A binder at this site faces a mixed chemical problem: exposed nonpolar side chains on the target's helices lie among both acidic and basic ones, so covering the former means accommodating the latter. The target is a nuclear receptor domain-containing protein from Mollusca, possibly a single domain of it, and the binder is an antibody Fv. All structures and binding effects here are computed, not measured.

Target sequence: MATDIVTAERPVNCKKSDAVCLVCGDRASGKHYGVLSCDGCRGFFKRSIRRNLDYVCKESGACVVDIARRNQCQACRFRKCLDMKMNKDGE

Starting design: VH: QVQLVESGPGRVKPSQTLSLTCTVSGDSVSKGFVYNNWIRQPAGKELEWIGRIFSASLTDYNPSLKSRVTISVDRSKNEFSLTLNSVTAADTAVYFCGREEPLESSLYWGQGTLVTVSS VL: AIQMTQSPSTLSASVGDRVTITCRASQDIRSFFAWYQQKPGKAPKLLIYDASKLQSGVPTRFSGSGSGTEFTLTISSLQPDDFASYYCQQTYSAYTFGRGTKVEIK

The predicted pose of the binder on its target:
């Protein structure tokens, strides 16, 4: 189950309110790689693209990516990073 | 430059399996940041996304086709493939393969191949 | 599935005209949206990605705008090469396309 409907917080009109990581739902520390994200997903994405890692999902490709489970499947987490449009050309 | 070429039969009988292959040249079919897609277009109608495979492992399928579709990668031939089971006349269309490279903001399409489902 | 309602279905125009095509999504898709051009017998060509970003090699007379549920493709001064069909696509989830707009010579 790839990127179905994303339940992320309101992205555009969310001024100084509680910003939410679009990948995992944790508290966002800012916009990283063009996407509101937490420091954990920022670091994960950075390592993934820098090391050119090819992750494999050991389940069915539909692992939940939330605060509690984001470290359980690197493949599903990275796919969600890309589906949320994280990109090295983002600030 | 990356190029995509579809191949497979132009005609398939009803109830049989449609199998198509997309041959990728100019880059690896399965580098870790690639979505390999199949899209089809019936004559005079809108495009319909069939599904995609991320790298070589994670698949996402159009829910309306999911029960009949398999997409896979053959790294040794640098190809990715579509299998669509139990075809009917409604599956007659031009089939395109597509390669998304999100980190490069790149999208490549094959030229398309017509598949006709008929007796 | 997210439905994409594209209008108009057919548009007659002359060279030099400003052409506007719209697409509405059945739910908020932020800017996960693209525009394609397709000529008969050819694969679609990506024009605009992320709602407003111009793909490399696409003429600057093409522009895209919108976010959320409403999106617009504008051709500022129609050229002979622009007579084609245009399709919108949401890239938010299980990709879906609009029914297309055929831009014909008046």
């Amino acid at each position: 189950m790839a990127t179905d409907i994303v339940t992320a917080e309101r992205p555009v009109n969310c001024k100084k309110s509680d910003a939410v990581c679009l990948v995992c739902g944790d508290r966002a520390s800012g916009k990283h790689y063009g996407v509101l994200s937490c420091d954990g997903c920022r670091g994960f994405f950075k390592r993934s693209i820098r090391r050119n890692l090819d992750y494999v999902c050991k389940e069915s490709g539909a692992c939940v990516v939330d605060i509690a489970r984001r470290n359980q499947c690197q493949a599903c987490r990275f796919r969600k990073c890309l589906d949320m449009k994280m990109n090295k050309d983002g600030e | 430059q990356v190029q995509l070429v579809e191949s497979g039969p132009g005609r398939v009988k009803p109830s049989q399996t449609l199998s198509l292959t997309c041959t990728v040249s100019g880059d690896s079919v399965s580098k870790g940041f690639v979505y390999n897609n199949w899209i089809r277009q019936p004559a005079g109608k809108e495009l319909e996304w069939i599904g995609r495979i991320f790298s070589a492992s994670l698949t996402d399928y159009n829910p309306s086709l999911k029960s009949r579709v398999t997409i896979s990668v053959d790294r040794s031939k640098n190809e990715f493939s579509l299998t669509l089971n139990s075809v009917t006349a409604a599956d007659t269309a031009v089939y395109f393969c597509g390669r998304e490279e999100p980190l490069e903001s790149s999208l490549y399409w094959g030229q398309g191949t017509l598949v006709t489902v008929s007796s | 599935a997210i439905q994409m309602t594209q209008s108009p279905s057919t548009l007659s125009a002359s060279v030099g005209d400003r052409v506007t095509i719209t697409c509405r999504a059945s739910q908020d898709i932020r800017s996960f949206f693209a525009w394609y051009q397709q000529k008969p017998g050819k694969a679609p060509k990506l024009l605009i990605y992320d709602a407003s970003k111009l793909q490399s090699g696409v003429p600057t007379r093409f522009s895209g705008s919108g976010s959320g549920t409403e999106f617009t493709l504008t051709i500022s001064s129609l050229q002979p090469d622009d007579f084609a069909s245009y399709y919108c696509q949401q890239t938010y989830s299980a990709y879906t396309f609009g029914r297309g707009t055929k831009v014909e010579i008046k």

Residues are numbered sequentially along each chain, not by an antibody scheme. Each variant is made from the running best, initially the starting design, and compared with it. Only improvements are carried forward.

After heavy-chain Arg52Phe, Leu103Thr and Glu104Trp, does predicted binding go down?

Result: Yes, it drops sharply. In the starting design, heavy-chain Arg52 (CDR-H2) and Glu104 (CDR-H3) form salt bridges with target Asp83 and Lys88, while heavy-chain Leu103 covers target Phe45, Ile49, Leu82 and Asn87. The variant cannot be placed reliably. Losing both charges and a nonpolar contact may explain this, but the effects cannot be separated.

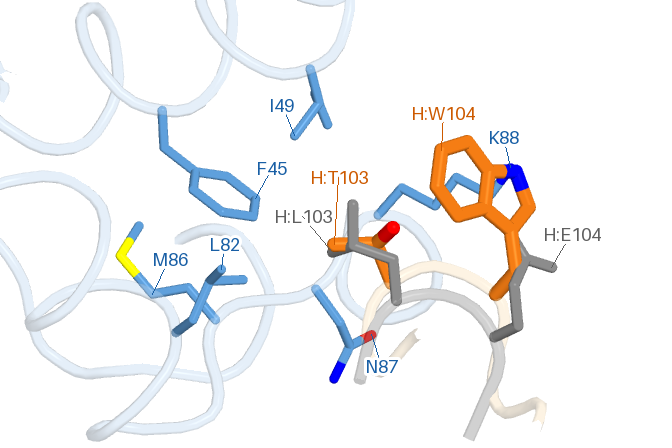
Heavy-chain Leu103Thr and Glu104Trp near target Phe45, Ile49, Leu82 and Lys88, with old side chains gray, new ones orange and target residues blue. Throughout, dashed lines are the polar contacts of just the one model drawn; the text goes by what most predictions agree on, which may be fewer bonds.

Could heavy-chain Ser57Phe give the binder a tighter hold?

Result: No, the predicted hold is looser. This CDR-H2 serine has no consistent target contact, and with phenylalanine the binding arrangement becomes uncertain. A bulky ring may crowd the loop, though the contacts do not establish this.

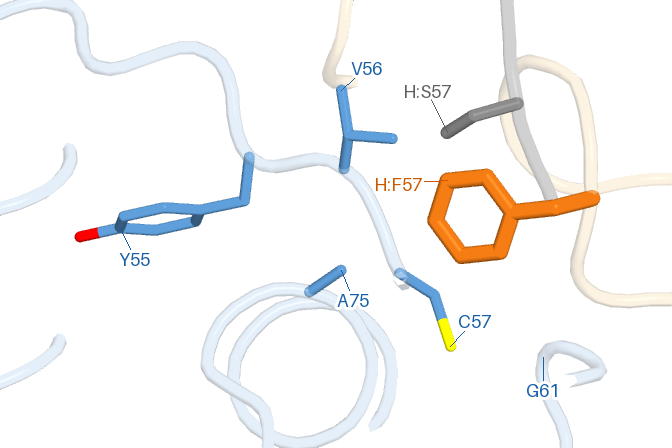
Heavy-chain Ser57Phe near target Tyr55, Val56 and Cys57.

What happens to binding with heavy-chain Asp60Ile and light-chain Tyr92Val?

Result: Predicted binding gets weaker. Heavy-chain Asp60 in CDR-H2 pairs with target Arg79, which uncharged isoleucine cannot do. Light-chain Tyr92 in CDR-L3 has no steady partner on the target but could matter indirectly. No dependable model of the complex emerges.

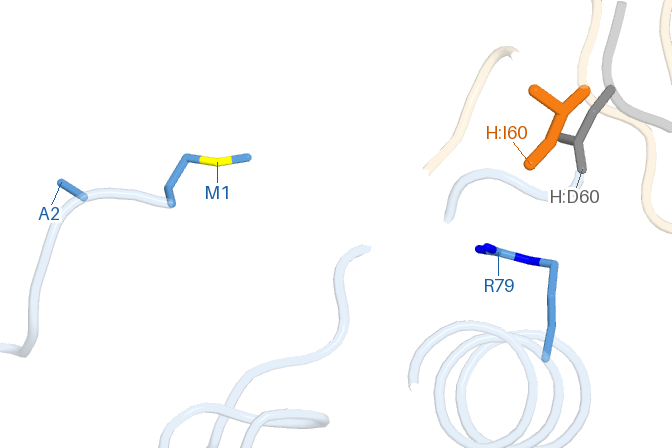
Heavy-chain Asp60Ile near target Met1, Ala2 and Arg79.

Is the interaction likely to be reinforced by heavy-chain Arg52Thr and Phe54Glu?

Result: No, it is predicted to be undermined. Threonine cannot keep the salt bridge to target Asp83, and glutamate replaces a CDR-H2 ring resting on target Phe78, Arg79 and Leu82. The new contacts are uncertain, but a carboxylate probably suits that largely nonpolar surface poorly.

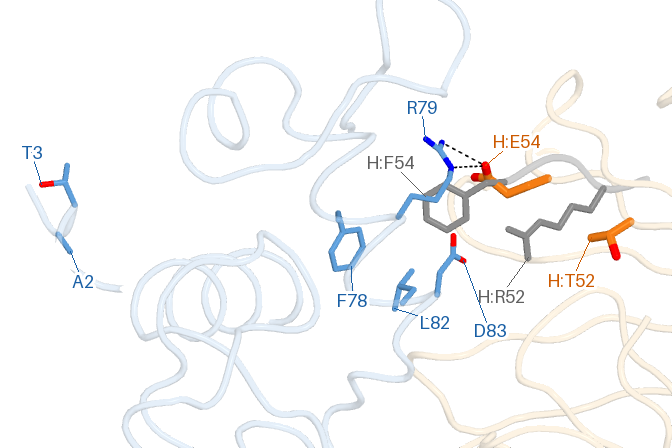
Heavy-chain Phe54Glu and Arg52Thr near target Phe78, Arg79, Leu82 and Asp83.

Do heavy-chain Phe33Val and Leu103Val give the target a stronger partner than the running best?

Result: No, a roughly equivalent one is predicted. Heavy-chain Phe33 in CDR-H1 contacts target Ile49, Asn52 and Phe78, whereas valine keeps only Phe78. Heavy-chain Val103 meets target Ile49 and Lys88, giving up leucine's other partners, and hydrogen bonds to target Asp54 and Asn87 disappear elsewhere. The contacts do not explain why these losses cost so little.

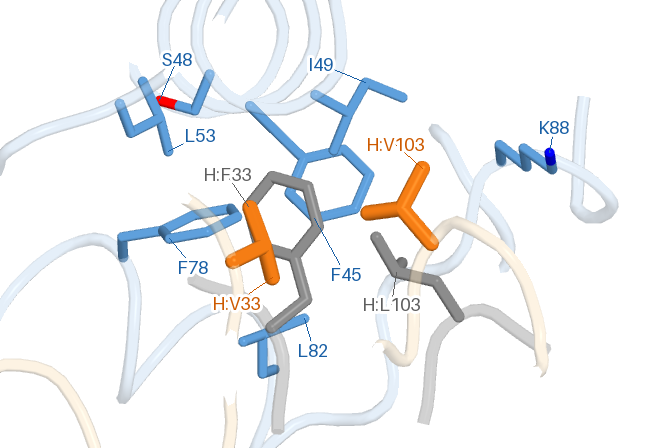
Heavy-chain Leu103Val and Phe33Val near target Ile49, Phe78, Leu82 and Lys88.

After heavy-chain Pro102Phe and light-chain Ser93Asn, does predicted binding go down?

Result: No, it stays about level. The CDR-H3 proline lies against target Leu82, its backbone hydrogen-bonded to Asn87, while phenylalanine only grazes target Asn87 and Lys88. The new CDR-L3 asparagine brushes target Lys85. The binder shifts, and gains such as a backbone hydrogen bond from heavy-chain Thr59 to target Arg79 may offset the losses.

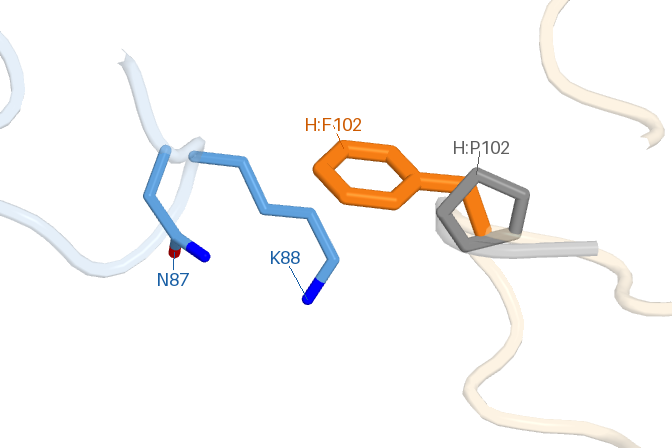
Heavy-chain Pro102Phe near target Asn87 and Lys88, with the old binder overlaid on the new pose.

Could heavy-chain Leu58Glu tighten the hold on the target?

Result: No, the modelled hold loosens. This CDR-H2 leucine sits against target Cys57, Ala75, Cys76 and Arg79, and the glutamate variant finds no convincing placement. Despite the nearby arginine, burying a charge in this mostly nonpolar patch is probably costly.

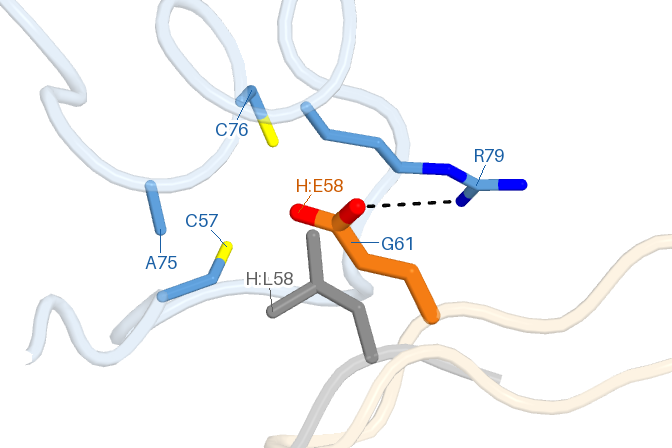
Heavy-chain Leu58Glu near target Cys57, Ala75, Cys76 and Arg79.

What happens to binding with heavy-chain Leu103Ile and light-chain Phe32Arg?

Result: It is predicted to weaken. Light-chain Phe32 in CDR-L1 leans on target Met84 and Lys85, where arginine might be repelled by the lysine. Isoleucine stays nonpolar but branches differently, which could alter the fit near target Ile49. With the new geometry unresolved, either could be responsible.

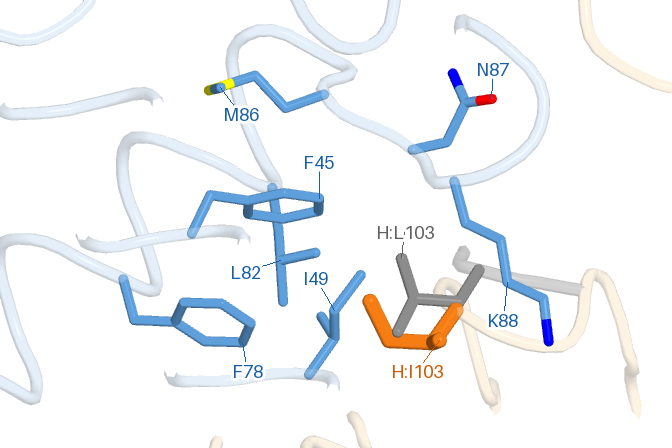
Heavy-chain Leu103Ile near target Phe45, Ile49 and Leu82.

Are heavy-chain Ser57Ile and Pro102His, with light-chain Arg30Tyr, likely to reinforce the interaction?

Result: No, they are predicted to undermine it severely. Of the original residues, only the proline has firm contacts, with target Leu82 and Asn87; light-chain Arg30 in CDR-L1 just skims target Pro11, Leu22 and Met84. The variant has no trustworthy placement. Bulk at heavy-chain position 57 is again a suspect, as is a change in CDR-H3 shape.

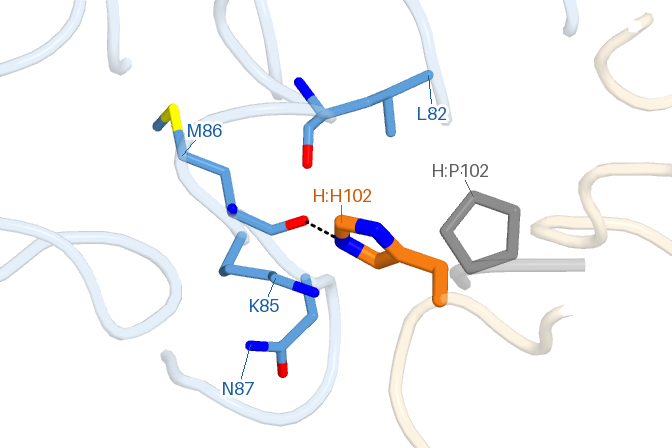
Heavy-chain Pro102His near target Leu82 and Asn87.

Does heavy-chain Tyr35Phe give the target a stronger partner?

Result: Yes, a stronger one is predicted, and it becomes the running best. The CDR-H1 tyrosine contacts target Arg79 and hydrogen-bonds to Asp83. Phenylalanine gives up that bond, keeps Arg79 and adds target Leu82. Elsewhere, the heavy-chain Leu103 backbone gains a hydrogen bond to target Asn87, although heavy-chain Arg52 now lies near the like charge of target Arg79. The hydroxyl may have cost more to bury than its bond repaid.

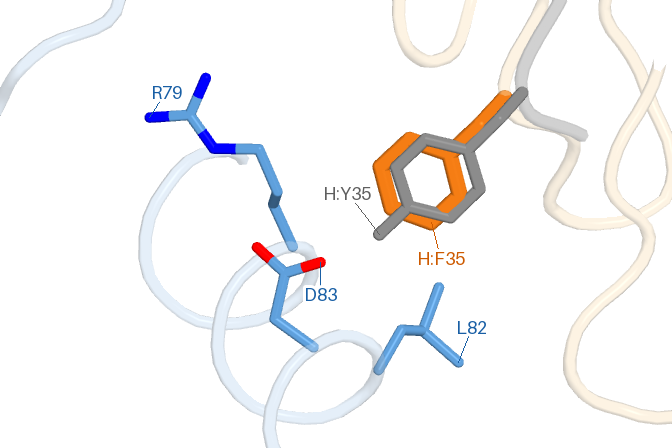
Heavy-chain Tyr35Phe near target Arg79, Leu82 and Asp83.

After heavy-chain Gly32Ser, Pro102Ala and Ser105Asn, does predicted binding go down?

Result: No, it stays about level. The new CDR-H1 serine hydrogen-bonds to target Asn52, which glycine hardly reached, but heavy-chain Phe33 loses its contact there. In CDR-H3, alanine preserves proline's contacts with target Leu82 and Asn87, and asparagine remains peripheral. Gain and loss seem to cancel.

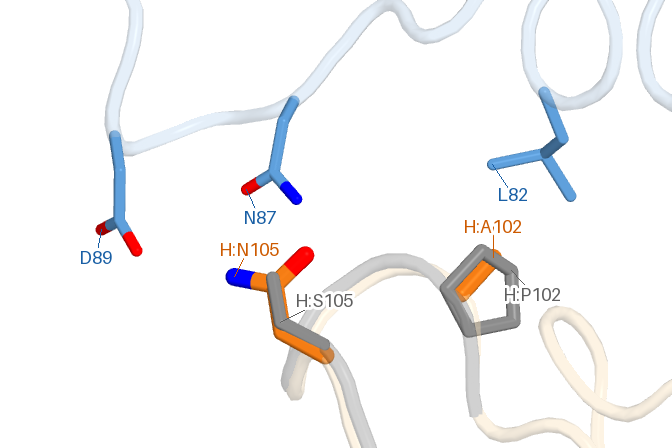
Heavy-chain Pro102Ala and Ser105Asn near target Leu82, Asn87 and Asp89.

Could heavy-chain Gly32Lys, Phe33His and Leu58Met give a tighter hold?

Result: Yes, the predicted hold is tighter, and all three join the running best. Lysine hydrogen-bonds to the backbone of target Asn52 and lies against Asp54. Histidine retains target Asn52 and Phe78, trading Ile49 for a hydrogen bond to the Leu53 backbone. Methionine occupies leucine's patch, exchanging target Cys76 for Gly61.

As the binder shifts, heavy-chain Ser55 and Arg75 lose their bonds to target Asp54, and the heavy-chain Leu103 backbone switches from target Asn87 to Lys88. Polar groups plausibly suit the target loop's backbone, and flexible methionine the nonpolar patch, but no single mutation can be credited.

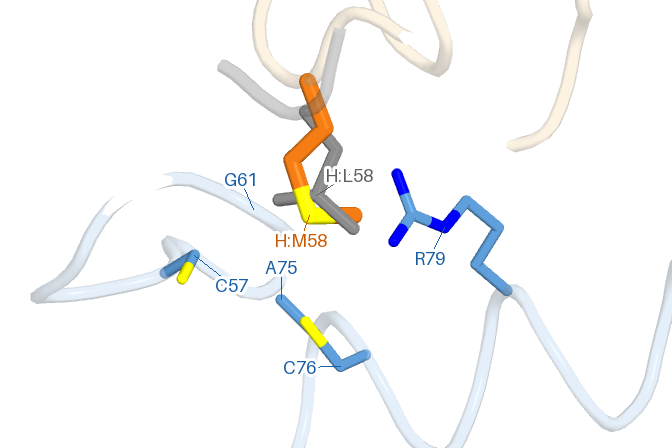
Heavy-chain Leu58Met near target Cys57, Gly61, Ala75 and Arg79.

What happens to binding with heavy-chain Phe54Tyr and Leu103Asn plus light-chain Phe32Leu?

Result: Predicted binding gets much weaker. In a shifted complex, asparagine keeps the backbone bond to target Lys88 but loses leucine's packing against Phe45, Ile49 and Leu82. The tyrosine loses target Phe78, and the light-chain leucine loses target Leu22. Uncovering the nonpolar helical surface is a plausible cause.

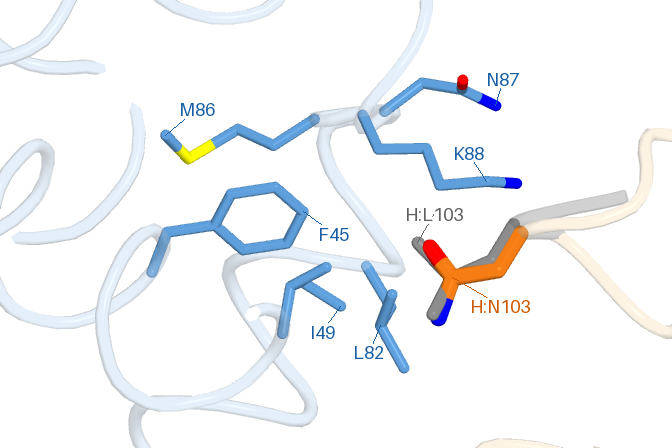
Heavy-chain Leu103Asn near target Phe45, Ile49, Leu82 and Lys88.

Is the interaction likely to be reinforced by heavy-chain Arg52Tyr and Phe54Trp?

Result: No, the predicted interaction is greatly undermined. Tyrosine cannot replace the salt bridge to target Asp83, and tryptophan may be too large for phenylalanine's place against target Phe78, Arg79 and Leu82. No reliable structure is available to distinguish these explanations.

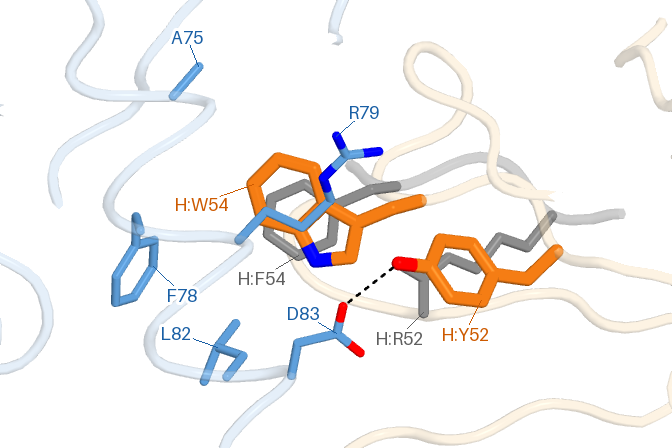
Heavy-chain Phe54Trp and Arg52Tyr near target Phe78, Arg79, Leu82 and Asp83.

Do heavy-chain Arg52Lys and Leu103Phe make a stronger partner than the running best?

Result: No, a weaker one is predicted. Lysine keeps the bridge to target Asp83, and phenylalanine covers leucine's patch while also resting on target Asn87 and Lys88. However, the binder moves: heavy-chain His33 loses target Asn52 and Leu53, and heavy-chain Pro102 loses target Leu82. The shorter cation or the larger ring may disturb the surrounding fit.

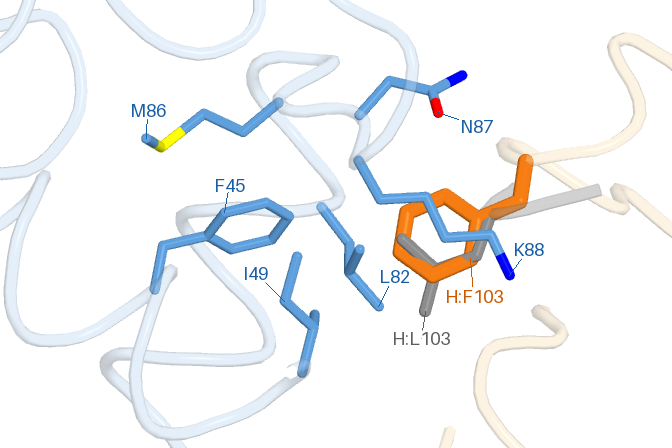
Heavy-chain Leu103Phe near target Phe45, Ile49, Leu82 and Asn87.

After light-chain Arg30Tyr and Phe32Leu, does predicted binding go down?

Result: No, it goes up, and both mutations are kept. Tyrosine takes over arginine's contact with target Leu22, while leucine releases Leu22 and retains target Met84 and Lys85. The binder resettles, bringing light-chain Tyr92 against target Met84, although heavy-chain His33 loses target Asn52 and heavy-chain Leu103 loses its bond to target Lys88. An uncharged ring may suit Leu22 better than arginine does. Each mutation appeared earlier in a much poorer variant, so a combination's outcome is no verdict on its members.

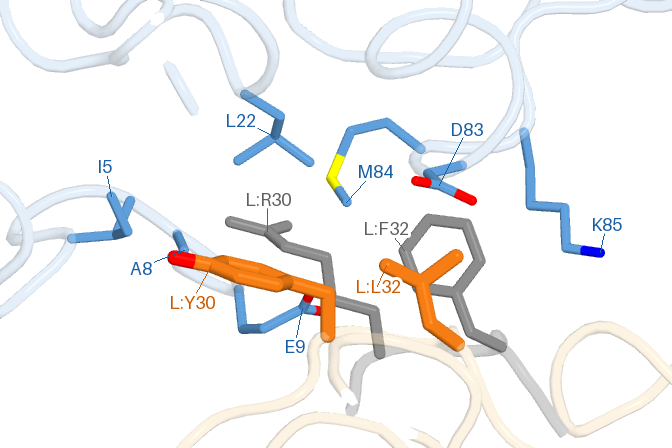
Light-chain Phe32Leu and Arg30Tyr near target Leu22, Met84 and Lys85.

This variant is the best overall, with a confidently modelled interface and far better predicted binding than the start. It carries heavy-chain Gly32Lys, Phe33His, Tyr35Phe and Leu58Met, plus light-chain Arg30Tyr and Phe32Leu.

Final design: VH: QVQLVESGPGRVKPSQTLSLTCTVSGDSVSKKHVFNNWIRQPAGKELEWIGRIFSASMTDYNPSLKSRVTISVDRSKNEFSLTLNSVTAADTAVYFCGREEPLESSLYWGQGTLVTVSS VL: AIQMTQSPSTLSASVGDRVTITCRASQDIYSLFAWYQQKPGKAPKLLIYDASKLQSGVPTRFSGSGSGTEFTLTISSLQPDDFASYYCQQTYSAYTFGRGTKVEIK

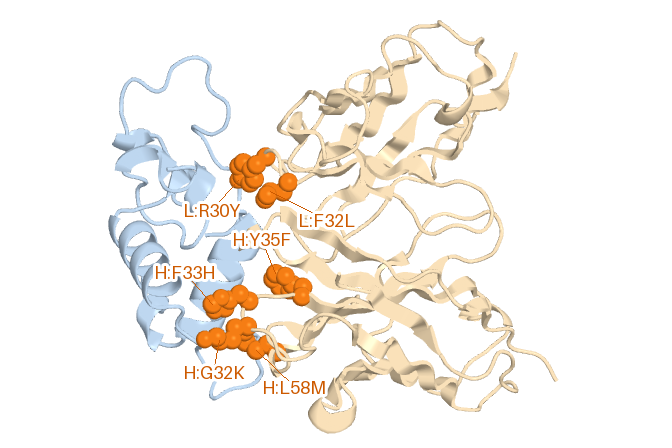
The whole final complex, with the target pale blue, the binder pale orange and side chains that differ from the start as orange spheres.

The predictions favor a nonpolar center: heavy-chain Phe35 and Phe54 against target Arg79, with Phe54 also on target Leu82, a compact residue at heavy-chain 102, and leucine at 103 over target Ile49 and Leu82. Heavy-chain 58 suits methionine or leucine beside target Cys57 and Ala75. Around this center, they favor heavy-chain Arg52 paired with target Asp83, and hydrogen-bonding side chains at heavy-chain 32 and 33 facing the backbone of target Asn52 and Leu53. Light-chain Tyr30, Leu32 and Tyr92 supply uncharged cover for target Leu22, Met84 and Lys85.

They disfavor phenylalanine at heavy-chain 57, glutamate at 58 and the tyrosine hydroxyl at 35, each tested alone. Less certainly, because the evidence comes from combinations, they disfavor replacing heavy-chain Arg52, Phe54 or Asp60, putting a polar or aromatic residue at heavy-chain 103, and placing a positive charge at light-chain 32.